# Nanobody design against an archaeal thiamine-binding domain protein

The target was a thiamine-binding protein domain-containing protein from Archaea, possibly just one domain of it. Its site consisted of helical surface and neighboring loops.

Target sequence: MIIGEISTAPLDKGVHLHEYVKVAVSAIKNTGVKYKTSAMSTTFEAKDLDELLRVVRDAHNAIINLGSQRVYTIVKIDDRRDVDATMETKLGGL

Starting nanobody (VHH): QVQLQESGGGLVQAGGSLRLSCAASGTTYSILIMGWYRQAPGKEREFVATITSSGDTSYADSVKGRFTISRDNAKNTVYLQMNSLKPEDTAVYYCAVYVDTDDYERYWGQGTQVTVSS

Folding the sequences together gives this model.
Amino acid sequence: MIIGEISTAPLDKGVHLHEYVKVAVSAIKNTGVKYKTSAMSTTFEAKDLDELLRVVRDAHNAIINLGSQRVYTIVKIDDRRDVDATMETKLGGL
Amino acid sequence: QVQLQESGGGLVQAGGSLRLSCAASGTTYSILIMGWYRQAPGKEREFVATITSSGDTSYADSVKGRFTISRDNAKNTVYLQMNSLKPEDTAVYYCAVYVDTDDYERYWGQGTQVTVSS
């Protein structure tokens, strides 16, 4: 699996972003990937890069589809080609 | 099993007004976001307006200044006041709600036709 991390939020909605972030997490859930939401971001597992980028697009677009005029999205991609990584194995060295 | 009941569509002359309503039922959970989307023949469904539980509103540029979204949290009902209607506003209008459950579920109404004649 490829490990992705996404943080996405509207920049045009002031300080009360809770509802928008919940909808973006719902969009990630609806892709069917294994995910975990933490305080700063959502981490997920994708079978390949195409699936990872689809998850990113769906989460980002979920906020646009609520009427945001400016969405800020940060993505991390950890593509280990030497092992079959999971979110669990990534934490195992910590 | 959230159910959405839309009403208030119909035929109106250009420059006229309509008020759409959508009542949500079948849940005890808070409704996080309510909104209106529309689909014209041969086009993709597009965003019209949303309102959050905290009262934050968003509008498509094409309707800003003409349409007003509001909600009555006690009735779980969202409204769209449409003024200065144009033939370009002709579409099926869909209500959508996001329910604040562990699953953050989105529900769609069946749609109501709005037709604006010139």

Residues are numbered sequentially along each chain, not by an antibody scheme. The target's helices contributed E19, Y20, K22, V23, S26, K29, N30, N65 and L66, and its loops K13, G67 and Q69.

All complexes were modeled, so both the structures and the binding outcomes were predictions rather than measurements. Each candidate was made from, and compared with, the best design so far, called the incumbent. Substitutions always refer to the nanobody.

## 1. S58A

With S58A in CDR2, computed binding went down. Serine had hydrogen-bonded to target K13 and rested against target G67. Alanine kept only the G67 contact, suggesting that the hydroxyl mattered.

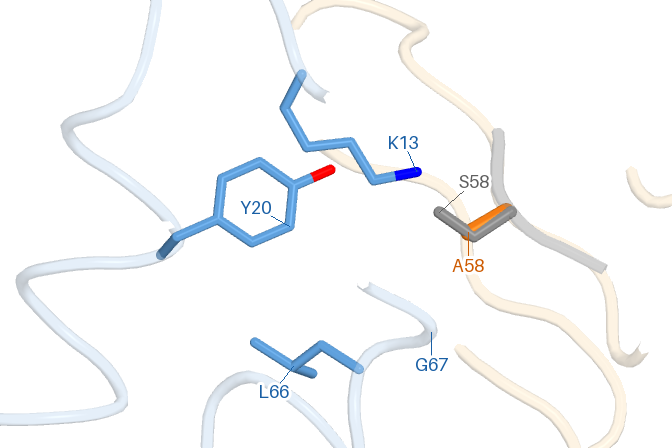
S58A near target K13, Y20, L66 and G67, with the old side chain gray, the new one orange and target residues blue. In every panel, a dashed line is a polar contact in that particular model; the text counts only contacts that most of the models share.

## 2. T57A

T57A in CDR2 left predicted binding about the same. Both side chains only grazed target K13. Nanobody D56 lost its salt bridge to that lysine at no evident cost, and the starting design remained the incumbent.

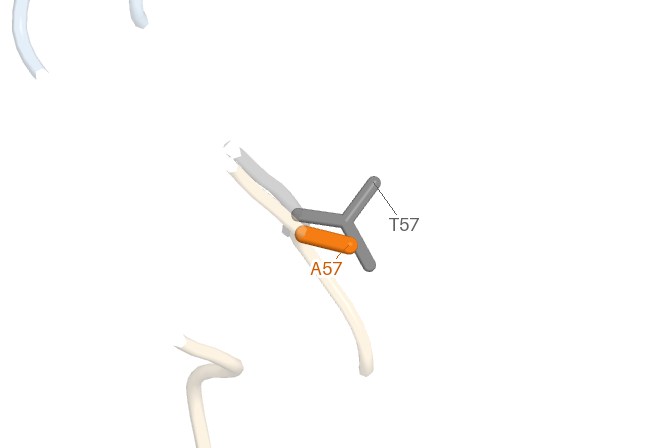
T57A, with no target residue close enough to be drawn.

## 3. S58I

The S58I candidate was predicted to bind worse. Isoleucine could not replace serine's hydrogen bond to target K13, and its branched bulk may have fitted poorly beside target G67. The model placed this candidate too uncertainly to check.

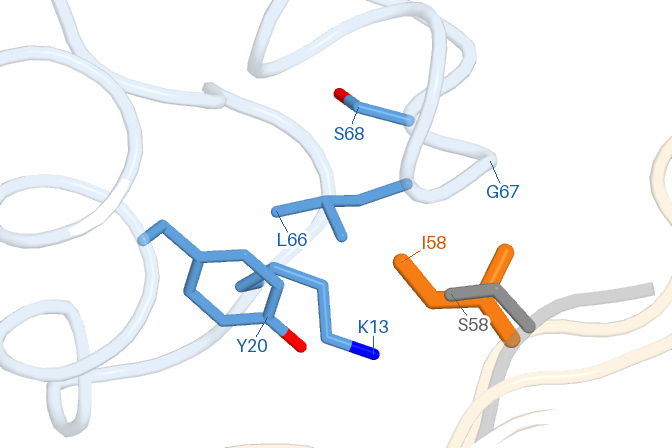
S58I near target K13, Y20, L66, G67 and S68.

## 4. L32P, S53Q and Y98D

Together, L32P in CDR1, S53Q in CDR2 and Y98D in CDR3 made the nanobody far less likely to bind, by the model. L32 had lain against target E19 and K22, S53 had hydrogen-bonded to E19, and Y98 had covered target V23 and L66. No reliable pose emerged. A charge on that hydrophobic patch was plausibly costly, but the three effects could not be separated.

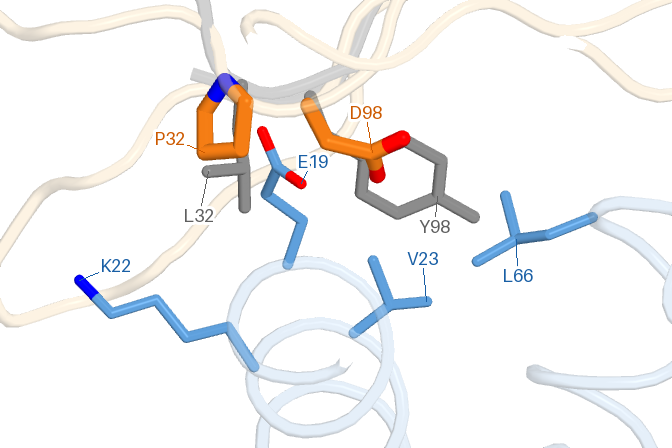
Y98D and L32P near target E19, K22, V23 and L66.

## 5. S54G

Computed binding went up with S54G in CDR2. Serine's hydrogen bond to target E19 disappeared, but nanobody I33 and Y104 each gained one to that residue, and Y104 reached target V23. Nanobody L32 lost contact with target K22, and D56 its bridge to target K13. Glycine may have let the loops settle more favorably. This candidate became the incumbent.

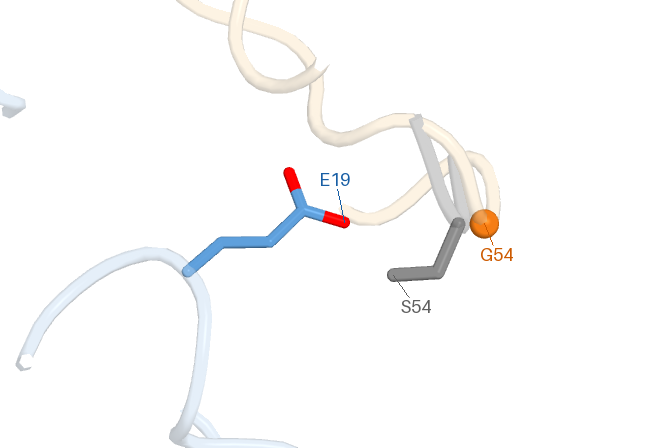
S54G near target E19.

## 6. E105Q

E105Q in CDR3 made no real difference to predicted binding. Neither residue contacted the target consistently, although neighboring Y104 lost its hydrogen bond to target E19 and its contact with target V23. The substitution was not kept.

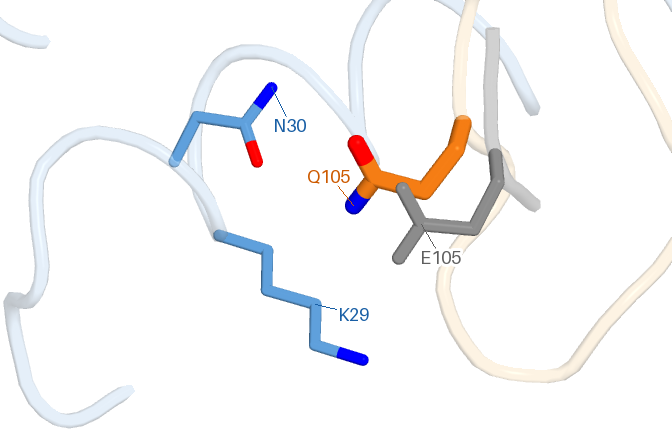
E105Q near target K29 and N30.

## 7. L32S

The model rated L32S in CDR1 more likely to bind. Leucine had pressed a hydrocarbon side chain against target E19, whereas serine hydrogen-bonded to it. That better match to an acid apparently outweighed losing the bond from nanobody I33 to E19 and the contact of Y98 with target L66. The incumbent now carried S54G and L32S.

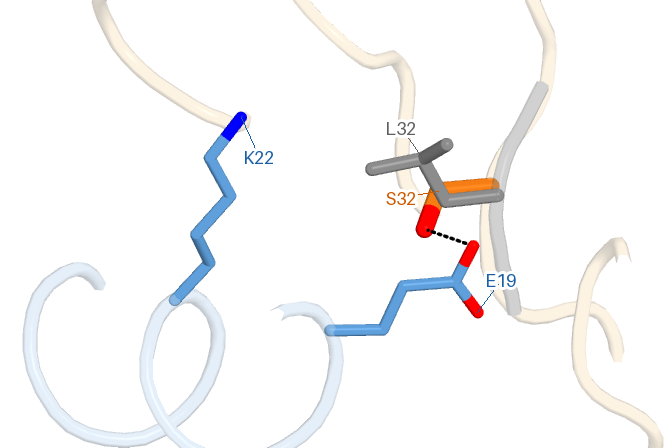
L32S near target E19 and K22.

## 8. Y104Q

Y104Q in CDR3 lowered computed binding. Tyrosine had lain across target K22, V23 and S26 and hydrogen-bonded to the backbone of target E19. Glutamine kept the K22 and S26 contacts and added a hydrogen bond to K22, but lost V23 and E19. A flexible amide seemed a poor substitute for the ring.

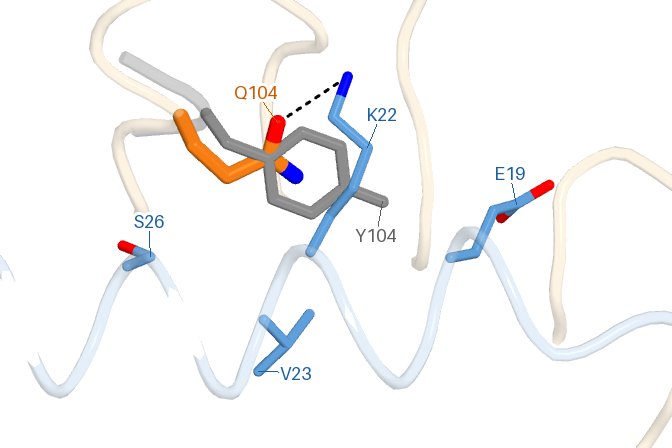
Y104Q near target E19, K22, V23 and S26.

## 9. Y104R

With Y104R, the nanobody was predicted to bind far worse. Arginine held none of tyrosine's contacts steadily, not even the backbone hydrogen bond to target S26 that glutamine had preserved. Besides removing the ring, it probably brought positive charge too near target K22.

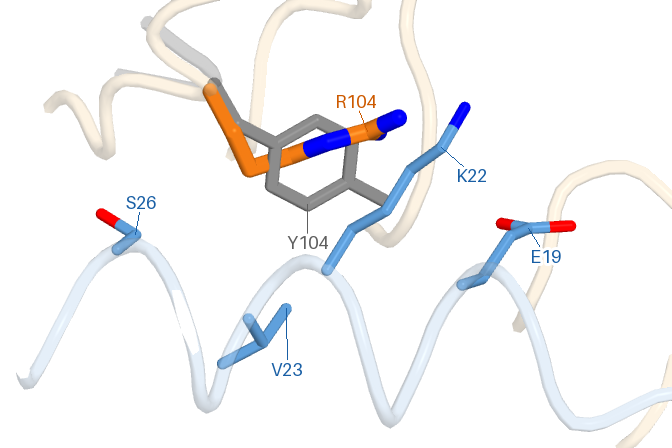
Y104R near target E19, K22, V23 and S26.

## 10. T52I

T52I in CDR2 was less likely to bind, by the model. Isoleucine kept threonine's contact with target Y20 and added target H16, while nanobody Y104 stopped packing against target S26. The larger side chain may have shifted the binder, though the contacts did not clearly explain the decline.

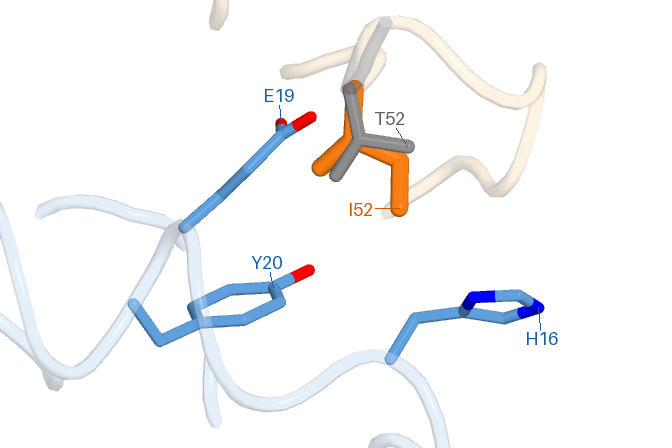
T52I near target H16, E19 and Y20.

## 11. D100E

Computed binding held level with D100E in CDR3. Glutamate preserved the salt bridge to target K22, but its longer reach brought it near the like charge of target E19. The incumbent kept aspartate.

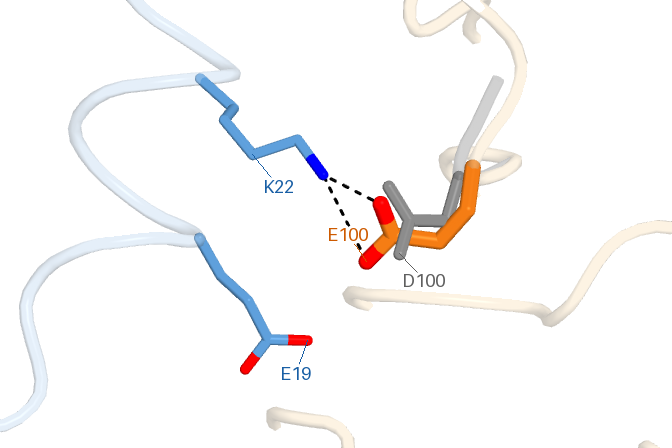
D100E near target E19 and K22.

## 12. T101D, Y104F and E105Q

The CDR3 combination T101D, Y104F and E105Q was predicted to bind better. Position 101 had no lasting target contact before or after. F104 gave up the hydrogen bond to target E19 and the packing against target S26, but stayed on target K22 and V23 and kept its backbone bond to S26.

Q105 now hydrogen-bonded to target S26 and N30, nanobody D103 gained a backbone bond to S26, and I33 reached target Y20. E105Q alone had been neutral on an earlier incumbent, and no single substitution could be credited here. All three were carried forward.

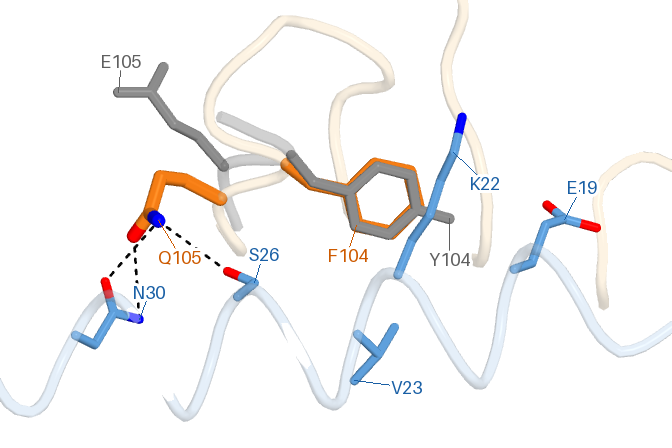
Y104F and E105Q near target E19, K22, V23, S26 and N30.

## 13. Y98V

Y98V in CDR3 sent computed binding down. In this incumbent, tyrosine again spanned target V23 and L66, while valine reached only V23, apparently too short to cover the patch. Nanobody D100 also lost its salt bridge to target K22.

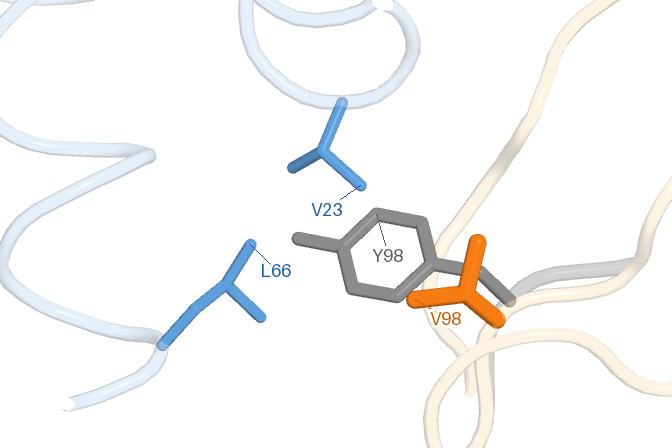
Y98V near target V23 and L66.

## 14. S32D

The S32D candidate in CDR1 was less likely to bind, by the model. Serine's hydrogen bond to target E19 gave way to one carboxylate beside another, a probable source of repulsion. Nanobody I33 also slipped off target Y20.

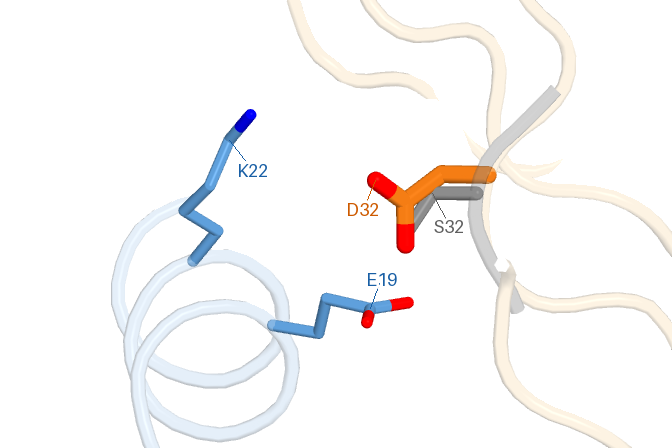
S32D near target E19 and K22.

## 15. I33F, Y98I and D100E

Combining I33F in CDR1 with Y98I and D100E in CDR3 worsened predicted binding. F33 added target V23 to isoleucine's contacts, but I98 no longer reached target L66. E100 sat near target E19 without aspartate's bridge to target K22. The shortfall at position 98 echoed Y98V, although blame could not be assigned.

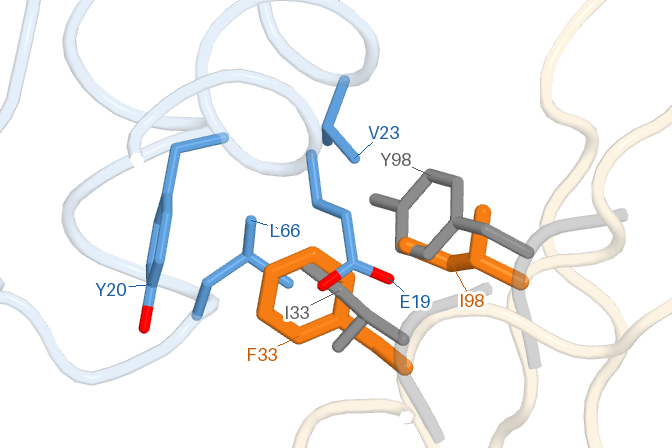
I33F and Y98I near target E19, Y20, V23 and L66.

## 16. T52S

T52S in CDR2 was predicted to bind about as well as the incumbent, and was not adopted. Serine only brushed target Y20, where threonine had packed. Nanobody D56 regained its bridge to target K13, while D103 lost its bond to target S26. Position 52 seemed to tolerate shrinking better than growing.

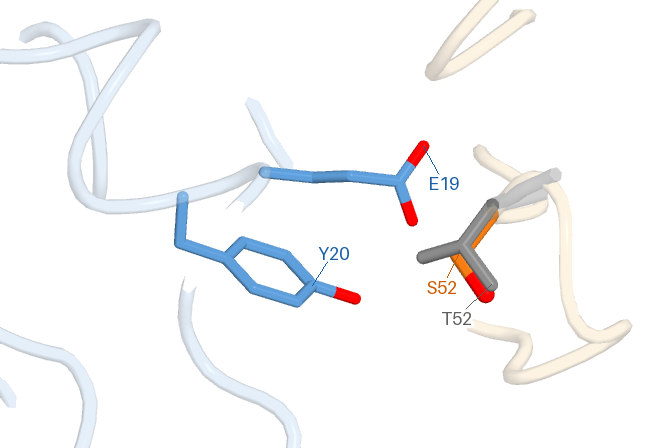
T52S near target E19 and Y20.

## 17. S32L, D101E and Q105Y

Computed binding fell sharply with S32L in CDR1 plus D101E and Q105Y in CDR3. Leucine traded the hydrogen bond to target E19 for packing on E19 and K22, reversing an earlier gain. Y105 merely skimmed target S26 and N30, losing glutamine's hydrogen bonds, and position 101 still had no stable contact. Both polar losses may have contributed.

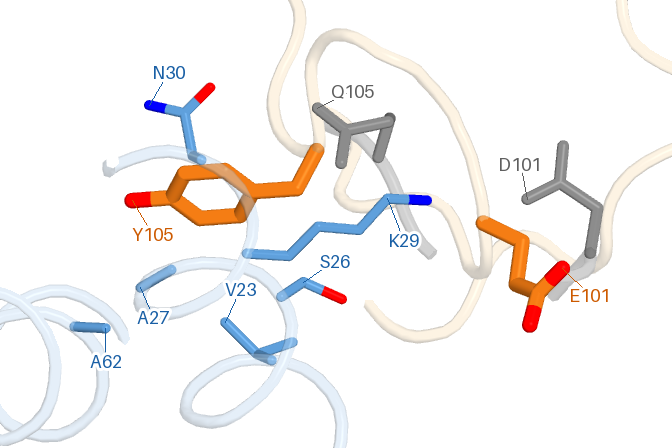
Q105Y and D101E near target V23, S26, K29 and N30.

## 18. S58N, Y98F and Q105M

With S58N in CDR2 and Y98F and Q105M in CDR3, the nanobody was predicted to bind worse. N58 kept serine's contacts and added hydrogen bonds to target Y20 and the L66 backbone. F98 still covered target V23 and L66. M105 lost the hydrogen bonds to target S26 and N30, a plausible cause that no candidate isolated.

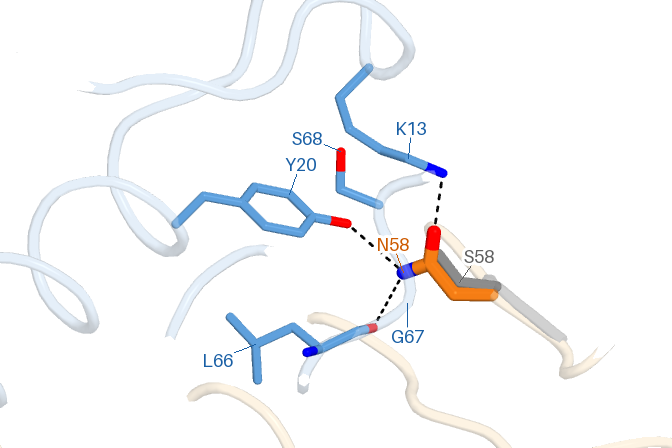
S58N near target K13, Y20, L66, G67 and S68.

## 19. S32I

S32I in CDR1 was far less likely to bind, by the model. Isoleucine leaned on target K22 and made no hydrogen bond to target E19. Nanobody D103 and Q105 also lost their bonds to target S26, suggesting that the branched side chain disturbed the fit as far away as CDR3.

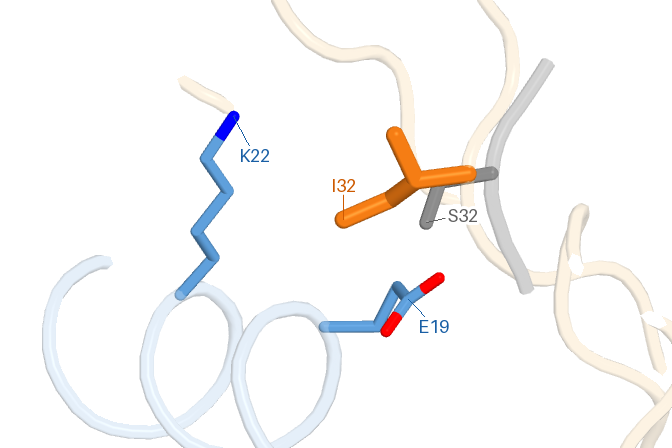
S32I near target E19 and K22.

## The best design and what the target favored

Candidate 12 was the overall best, carrying L32S, S54G, T101D, Y104F and E105Q. It was predicted to bind far better than the start, with a confidently modeled interface.

Final nanobody: QVQLQESGGGLVQAGGSLRLSCAASGTTYSISIMGWYRQAPGKEREFVATITSGGDTSYADSVKGRFTISRDNAKNTVYLQMNSLKPEDTAVYYCAVYVDDDDFQRYWGQGTQVTVSS

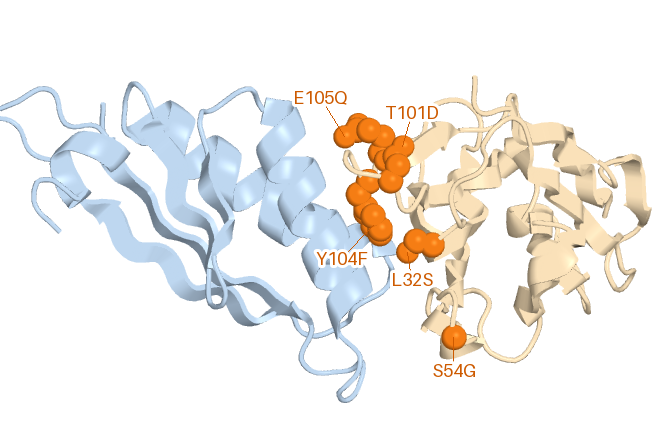
The final complex, with the target pale blue, the nanobody pale orange and side chains differing from the start as orange spheres.

The predictions favored small, neutral hydrogen-bond donors facing target E19, as with nanobody S32 and S53, along with glycine at 54. They favored aromatic rings at 98 and 104 over the target surface formed by V23, L66 and K22, serine at 58 for target K13, and a small residue at 52.

Nanobody D100 and D103 paired with target K22 and K29, and Q105 with target S26 and N30, though its benefit was never isolated. Nanobody I33, Y37, F47, T50 and D61 completed the interface, chiefly along target N65 to Q69, but were never varied alone.

The predictions argued against acidic or bulky hydrophobic residues at nanobody position 32, nonpolar replacements at 58, extra bulk at 52, and giving up either ring, above all for arginine at 104.